# Mutations in a minibinder against a bacterial thioesterase domain-containing protein

A phenylalanine on a helix, next to a strand rich in arginine, was the most distinctive residue of the site on this target, a bacterial thioesterase domain-containing protein.

Target sequence: MESPASAPRRHRVEHVDTDASGVVHFSRYASLLETAALEELERRGSDLVKLEGQGLDLRVRELRIRYREAARFQDWLRLEARLEHVGPASLKLGVAVYREGPAPEPVLLASGSLDLAVVNRESGDPTCLPPNLSSALERSPSP

Starting minibinder of 64 residues: SLDVDEELEKLYESRKAGKARGVFRDADGIYRYAIIEWNPDNPFDPEVVVREVSKDEAERLKAQ

Computed backbone of the complex, before any changes:
């Protein structure tokens, strides 16, 4: 049982997301997928507010997106993220964007991955994952 | 957070040549290298890679 904040991420495409023709700016996928990845880490027990209180941030080292189909104004998007790897200084999540409706089958719009690292906020220097973060992510959430 | 909207969008707009690459500094001062590749025979399928690079690597990439 999980709170509403842990439900799959959905996003309605709004005018601010689109160009003059109503097609979603490519760069919006990057921002949306990063948010989905951070939400998945929180669902798995990562305390991102605690990281910020310790002067630490998660920083994207690499974003890779394969773009398959455009999204348009008022489309409903489902954003998915899956934790794929926890390394000593990095995290990798697989990510995907689907359009839901009006047809019953979702349509894959984009997919890819994010590599994240923990960094010191002030210096920008990378660091190993703090022990409580790495421990939380190595254990799957229990039903 | 990955705040590359303006720079990535500019690079994406140049994709009409089938491939675009660029080096830029994002809003947080992080140097990024971006590659956008797509097959002109399959316009639905571009791939974008954006990765952090060092300042020295960014300078080398700009010189190319």
């Amino acid at each position: 049982m999980e709170s509403p904040a842990s439900a799959p991420r959905r996003h309605r495409v709004e005018h601010v997301d689109t160009d003059a023709s109503g097609v979603v700016h490519f760069s919006r996928y990057a921002s949306l997928l990063e948010t989905a990845a951070l939400e998945e880490l929180e669902r798995r027990g990562s305390d991102l507010v605690k990281l910020e209180g310790q002067g630490l941030d998660l920083r994207v080292r690499e974003l890779r997106i394969r773009y398959r189909e455009a999204a348009r104004f008022q489309d409903w998007l489902r954003l998915e993220a899956r934790l794929e790897h926890v390394g000593p200084a990095s995290l990798k999540l697989g990510v995907a964007v689907y359009r839901e409706g009006p047809a019953p089958e979702p349509v894959l719009l984009a997919s890819g991955s994010l590599d994240l690292a923990v960094v010191n906020r002030e210096s920008g220097d990378p660091t190993c994952l703090p022990p409580n973060l790495s421990s939380a992510l190595e254990r799957s959430p229990s039903p | 957070s990955l705040d590359v909207d303006e720079e990535l969008e500019k690079l994406y707009e140049s994709r009409k040549a089938g491939k675009a690459r660029g080096v830029f500094r994002d809003a947080d001062g992080i140097y990024r290298y971006a590659i956008i590749e797509w097959n002109p025979d399959n316009p639905f399928d571009p791939e974008v890679v954006v990765r952090e690079v060092s300042k020295d690597e960014a300078e080398r990439l700009k010189a190319q």

All structures were modeled, and the changes in binding estimated from them have not been tested by experiment.

In the starting model, the binder's third strand paired with the target strand from Arg61 to Tyr67, while its first helix lay against target His25, Phe26, Ser27 and Ser31. At each step a script made one mutation in the reference, meaning the best design up to that point.

1. Y12F removed the hydroxyl from binder Tyr12, a first-helix residue that rested against target Phe26. Computed binding went down sharply, and the starting design remained the reference. The mutant could not be placed reliably on the target. The hydroxyl may have mattered, but the original contact with Phe26 did not explain why.

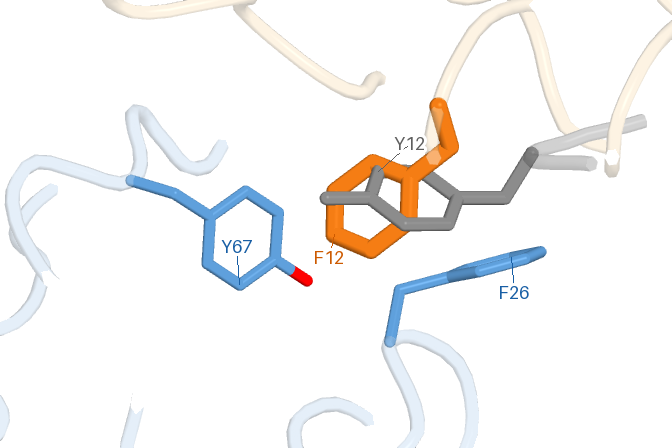
Y12F near target Phe26 and Tyr67, with the old side chain in gray, the new one in orange and target residues in blue. In every panel, a dashed line is a polar contact in that particular model; the description keeps to bonds found in a majority of the models.

2. R51Q put a neutral amide in place of binder Arg51, which lay against target Glu62 from the third strand. The result was a large drop in computed binding, and the mutation was discarded. The binder shifted, bringing Gln51 against target Arg61. Its Tyr12 gained contacts with target Val24 and His25, and its Phe24 with Ser27, while its Asp5 and Leu8 left Ser27 and Asp5 lost a hydrogen bond to Ser31. Arginine may have helped hold the original alignment.

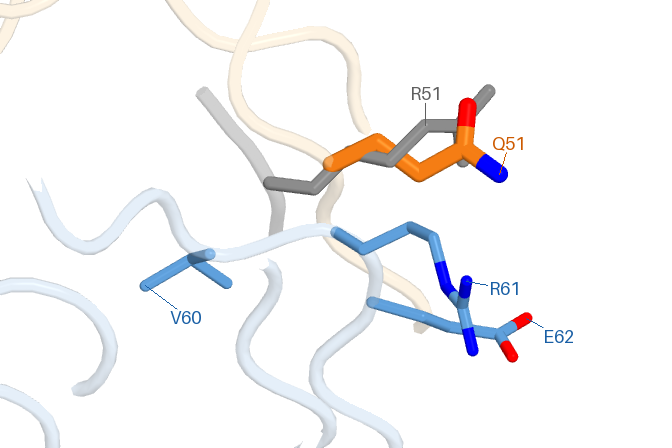
R51Q beside target Val60, Arg61 and Glu62, with the old binder laid onto the new pose.

3. V49E introduced a charge at binder Val49, a third-strand residue touching target Glu62 and Arg64. Computed binding fell steeply, so valine stayed. No dependable bound arrangement emerged. Valine favors strand structure, and glutamate may have weakened the pairing or been repelled by Glu62 despite the nearby arginine.

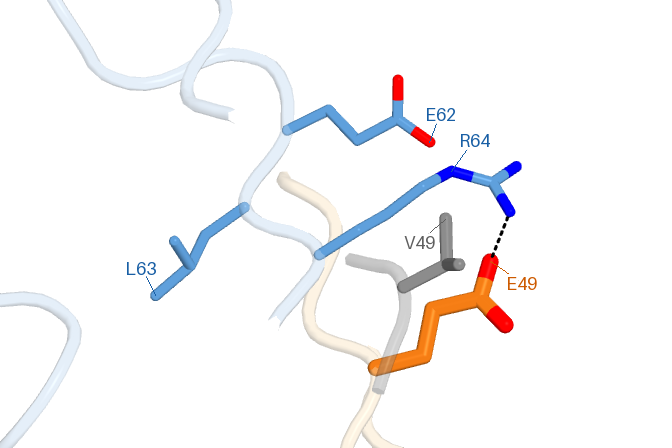
V49E with target Glu62, Leu63 and Arg64.

4. L8H replaced binder Leu8, which sat against target Phe26 and Ser27 from the first helix. Computed binding went down, and the reference was retained. His8 made no lasting target contact, and the hydrogen bonds from binder Asp5 to target Ser31 and binder Glu9 to target His25 disappeared. New packing by binder Leu2, Val48 and Val50 did not compensate. The polar ring probably suited the surface of Phe26 less well than leucine.

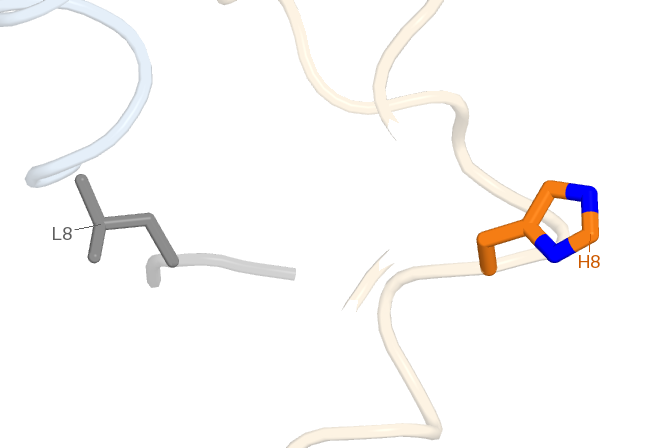
L8H with the old binder superposed on the new pose and no target residue close enough to draw.

5. V48W enlarged binder Val48, a third-strand residue that touched target Phe26 and shared a backbone hydrogen bond with Ile65. This sent computed binding far down and was not kept. The model gave no trustworthy placement for the binder. The indole was probably too bulky for the space between the paired strands and Phe26.

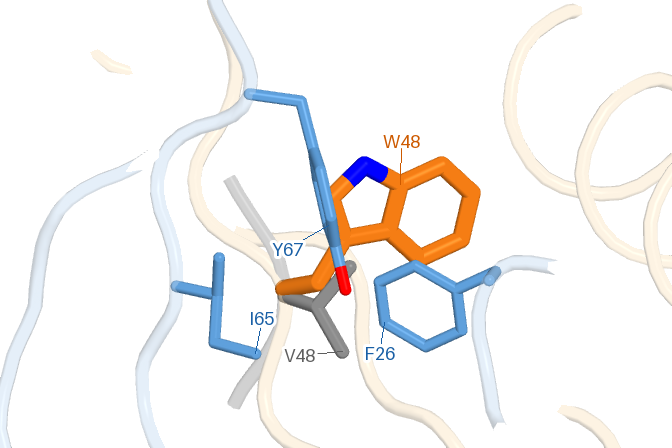
V48W with target Phe26, Ile65 and Tyr67.

6. E52R reversed the charge of binder Glu52 in the third strand. The glutamate had formed a salt bridge with target Arg59 and met Arg61 through both packing and a backbone hydrogen bond. Computed binding dropped sharply, and glutamate was retained. Arg52 only grazed target Val60 and Arg61, and the binder moved so that its Phe24 and Asp26 met the target helix while its Asp5 lost contact. Repulsion from the target's arginines was the likely cause.

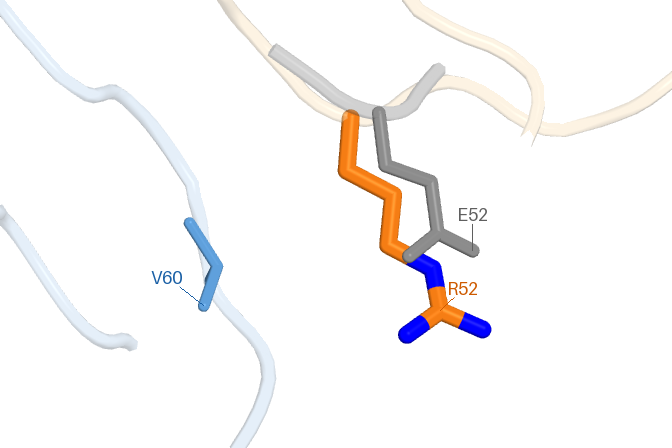
R52 of the E52R mutant near target Val60, with the old binder overlaid on the new pose.

7. L2E changed binder Leu2, a loop residue that touched target Val60 and Leu63 and hydrogen-bonded through its backbone to Glu34. Computed binding was essentially unchanged, and the reference stood. Glu2 had no persistent contact with the target, which suggested that the leucine's contacts near the chain end had contributed little.

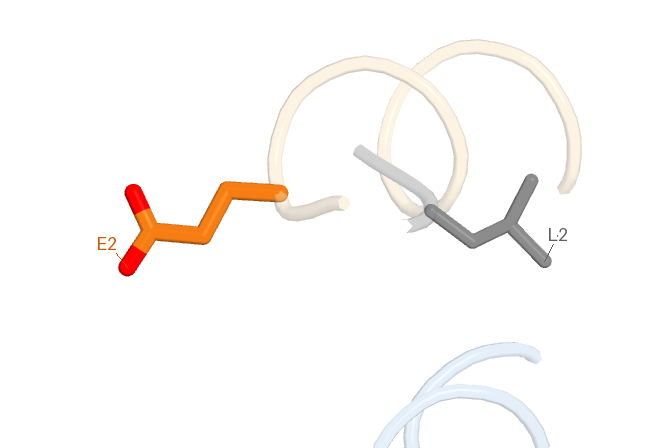
L2E with the old binder laid onto the new pose and no target residue within drawing range.

8. R51D placed a short acidic side chain at binder Arg51, the strand neighbor of target Glu62. Computed binding went down, so arginine stayed. Asp51 still touched Glu62, bringing like charges together, and binder Glu52 lost its packing against target Arg61. Repulsion plausibly contributed, but charge alone could not explain why neutral glutamine had fared worse.

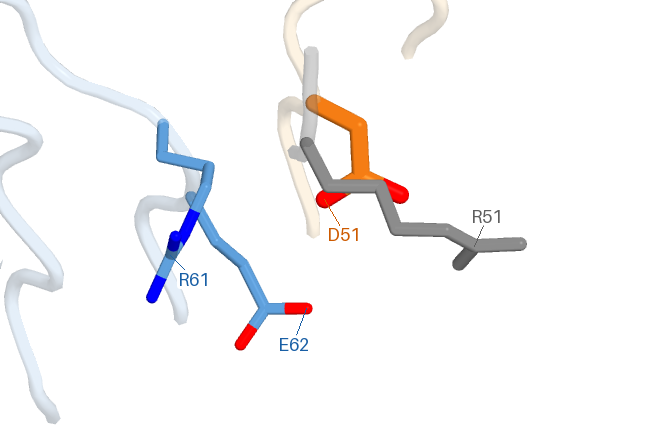
R51D with target Arg61 and Glu62.

9. E9L made binder Glu9 hydrophobic at a first-helix position where it had touched and hydrogen-bonded to target His25. Computed binding held about level, and the mutation was not carried forward. Leu9 still lay against His25 without the hydrogen bond, and binder Val48 gained contact with target Tyr67. Either that bond was worth little or the added packing offset its loss.

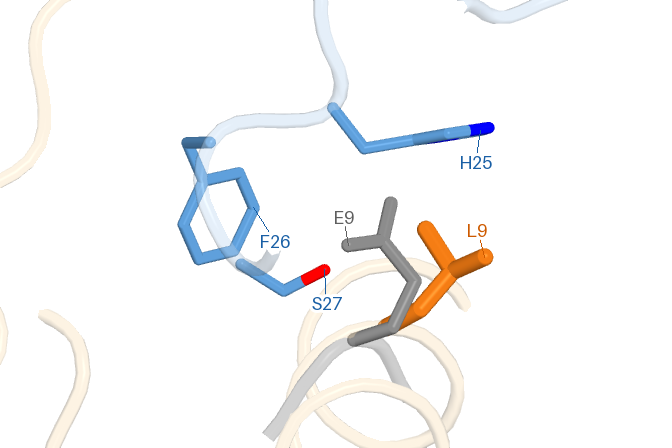
E9L with target His25, Phe26 and Ser27.

10. R51M exchanged binder Arg51, in contact with target Glu62, for a long uncharged side chain. A steep fall in computed binding followed, leaving the reference as it was. The binder's position on the target became uncertain. Length alone apparently could not stand in for arginine, which outperformed all three replacements, although the contacts did not explain their order.

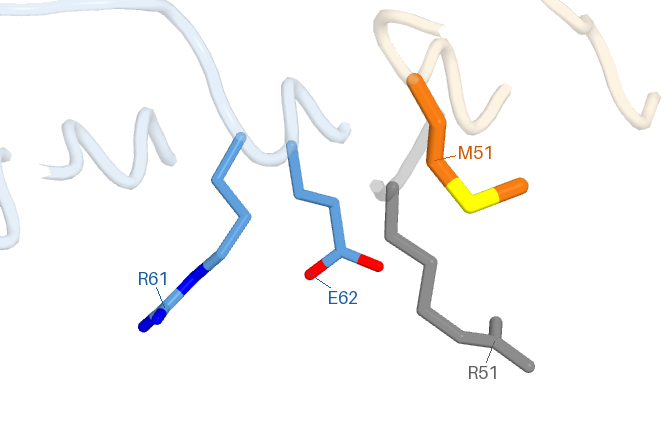
R51M with target Arg61 and Glu62.

11. P46K replaced binder Pro46 at the start of the third strand, where it lay against target Tyr67 and shared a backbone hydrogen bond with it. Computed binding went up, and this design became the reference. Lys46 kept both interactions and also reached target Phe26. Binder Glu9, Phe44 and Val48 gained contacts with target Phe26, Ala70 and Tyr67, respectively, although binder Asp5 lost its hydrogen bond to Ser31. Lysine's long hydrocarbon stem probably covered the aromatic rings better, and removing proline may have let the strand settle closer.

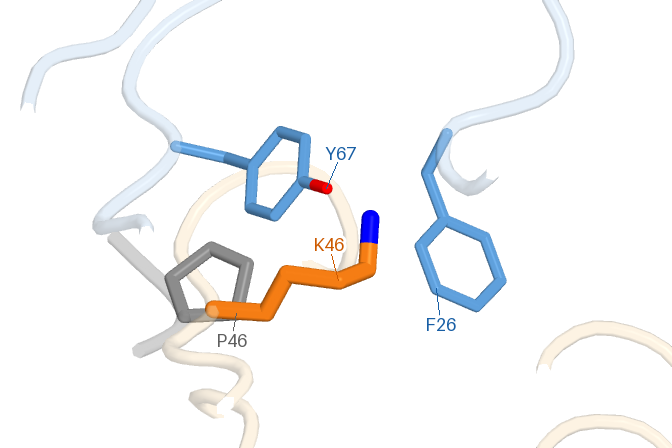
P46K with target Phe26 and Tyr67.

12. L8Q, made in the reference carrying Lys46, put an amide where binder Leu8 met target Phe26 and Ser27. Computed binding declined, and leucine was kept. Gln8 found no stable partner, and binder Leu2 lost its hold on target Glu34, Val60 and Leu63, while binder Glu47 gained packing against Arg64. As with histidine, the likely problem was a polar group at a position suited to hydrophobic contact.

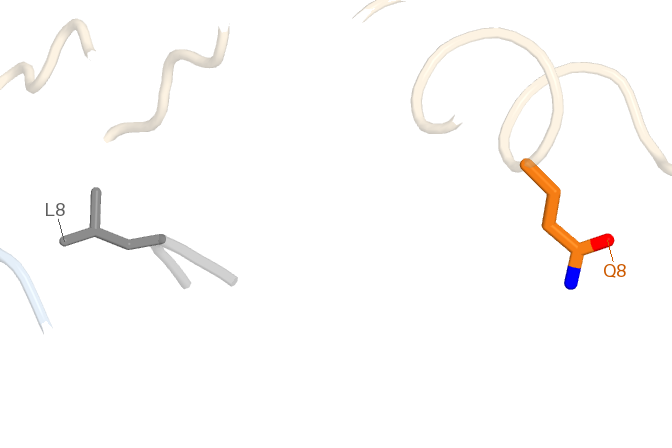
L8Q with the old binder overlaid on the new pose and no target residue near enough to show.

13. S1G removed the side chain of binder Ser1, which only brushed target Glu34 from the end of the chain. There was no appreciable change in computed binding, and serine stayed. Gly1 made the same marginal contact, so the hydroxyl appeared to add little.

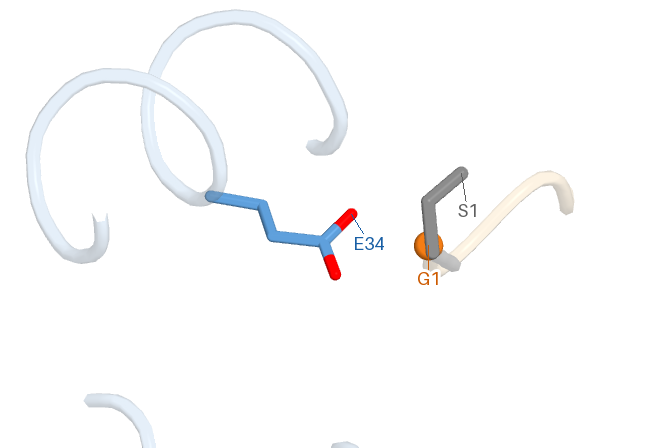
S1G with target Glu34.

14. V4E placed an acid at binder Val4, a loop residue just before the first helix that lightly touched target Ala30. Computed binding went down, and the mutation was dropped. Glu4 made no consistent target contact, although binder Glu9 gained a hydrogen bond to the backbone of target Phe26. An unpaired charge near alanine may have been unfavorable, but these small contact changes did not clearly account for the loss.

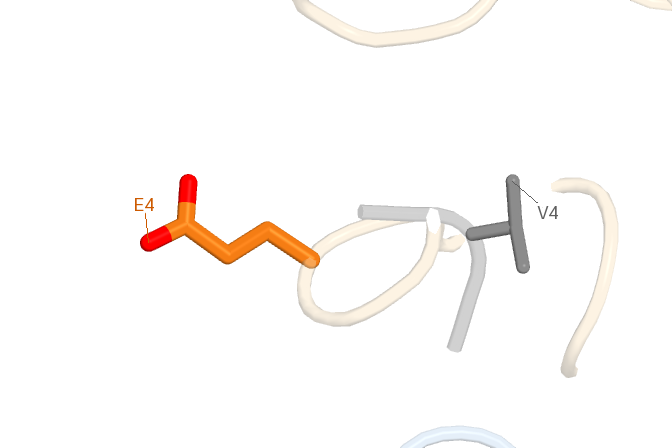
V4E with the old binder superposed on the new pose and no target residue close enough to draw.

15. D5E lengthened binder Asp5, a first-helix residue resting against target Ser27, by one methylene group. Computed binding rose, and the mutation joined Lys46 in a new reference. Glu5 kept the Ser27 contact, lay along target Arg28 and formed a salt bridge with it, and restored the hydrogen bond to Ser31. The extra reach probably let the same charge meet partners that aspartate served poorly. Glutamate's greater preference for helices may also have helped.

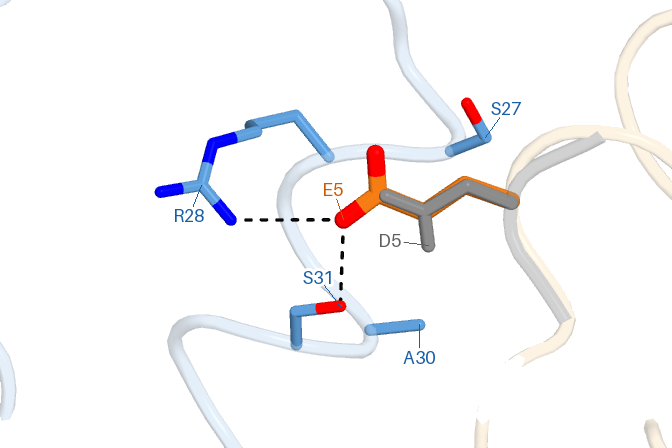
D5E with target Ser27, Arg28, Ala30 and Ser31.

16. S1G was repeated in the reference carrying Glu5 and Lys46, where binder Ser1 still skimmed target Glu34. Computed binding stayed about the same, and the reference was retained. Glycine again made only a glancing contact, consistent with a loosely engaged chain end.

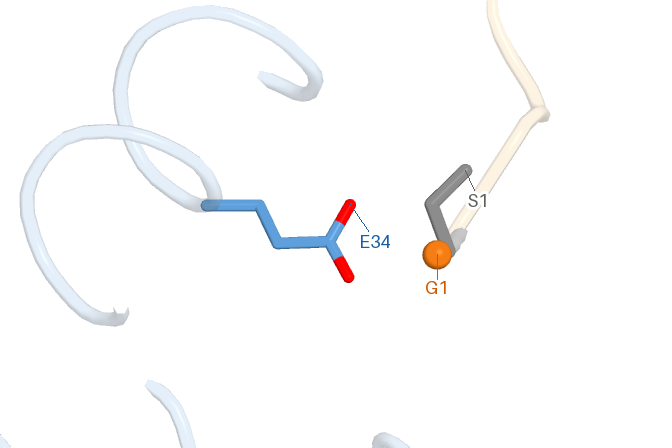
S1G beside target Glu34.

The best design overall was D5E+P46K. Its computed binding was far above that of the starting design, and its interface was predicted with confidence.

Final sequence: SLDVEEELEKLYESRKAGKARGVFRDADGIYRYAIIEWNPDNPFDKEVVVREVSKDEAERLKAQ

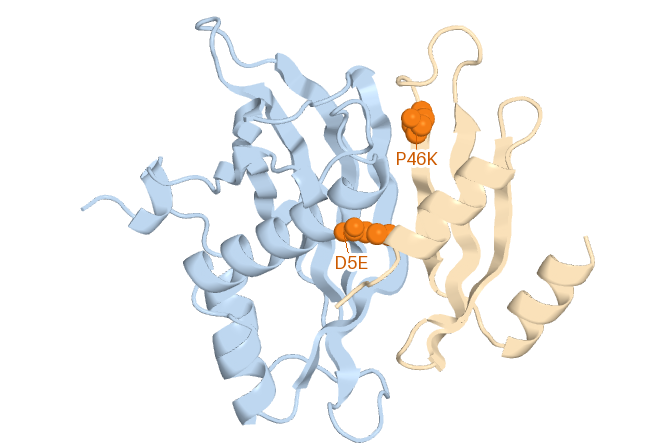
The whole final complex, with the target in pale blue, the binder in pale orange and the side chains changed by D5E+P46K as orange spheres.

The predictions favored a binder that paired a strand with the target's own, through backbone hydrogen bonds from binder positions 46, 48, 50 and 52 to target Tyr67, Ile65, Leu63 and Arg61. Along that strand they favored compact valines at 48 and 49, arginine at 51 beside target Glu62, and glutamate at 52 facing target Arg59 and Arg61. Binder Asp45 and Glu47 extended the charge matching to target Arg66 and Arg64, although neither was varied.

Around target Phe26, the models preferred binder leucine at 8, tyrosine at 12 and the long side chain of lysine at 46, with glutamate at 5 reaching target Arg28 and Ser31. Binder positions 1, 2 and 9 tolerated the replacements tried. The changes to avoid, by these predictions, were polar residues at 8, loss of the hydroxyl at 12, a bulky ring at 48, glutamate at 4 or 49, replacement of Arg51, and a positive charge at 52.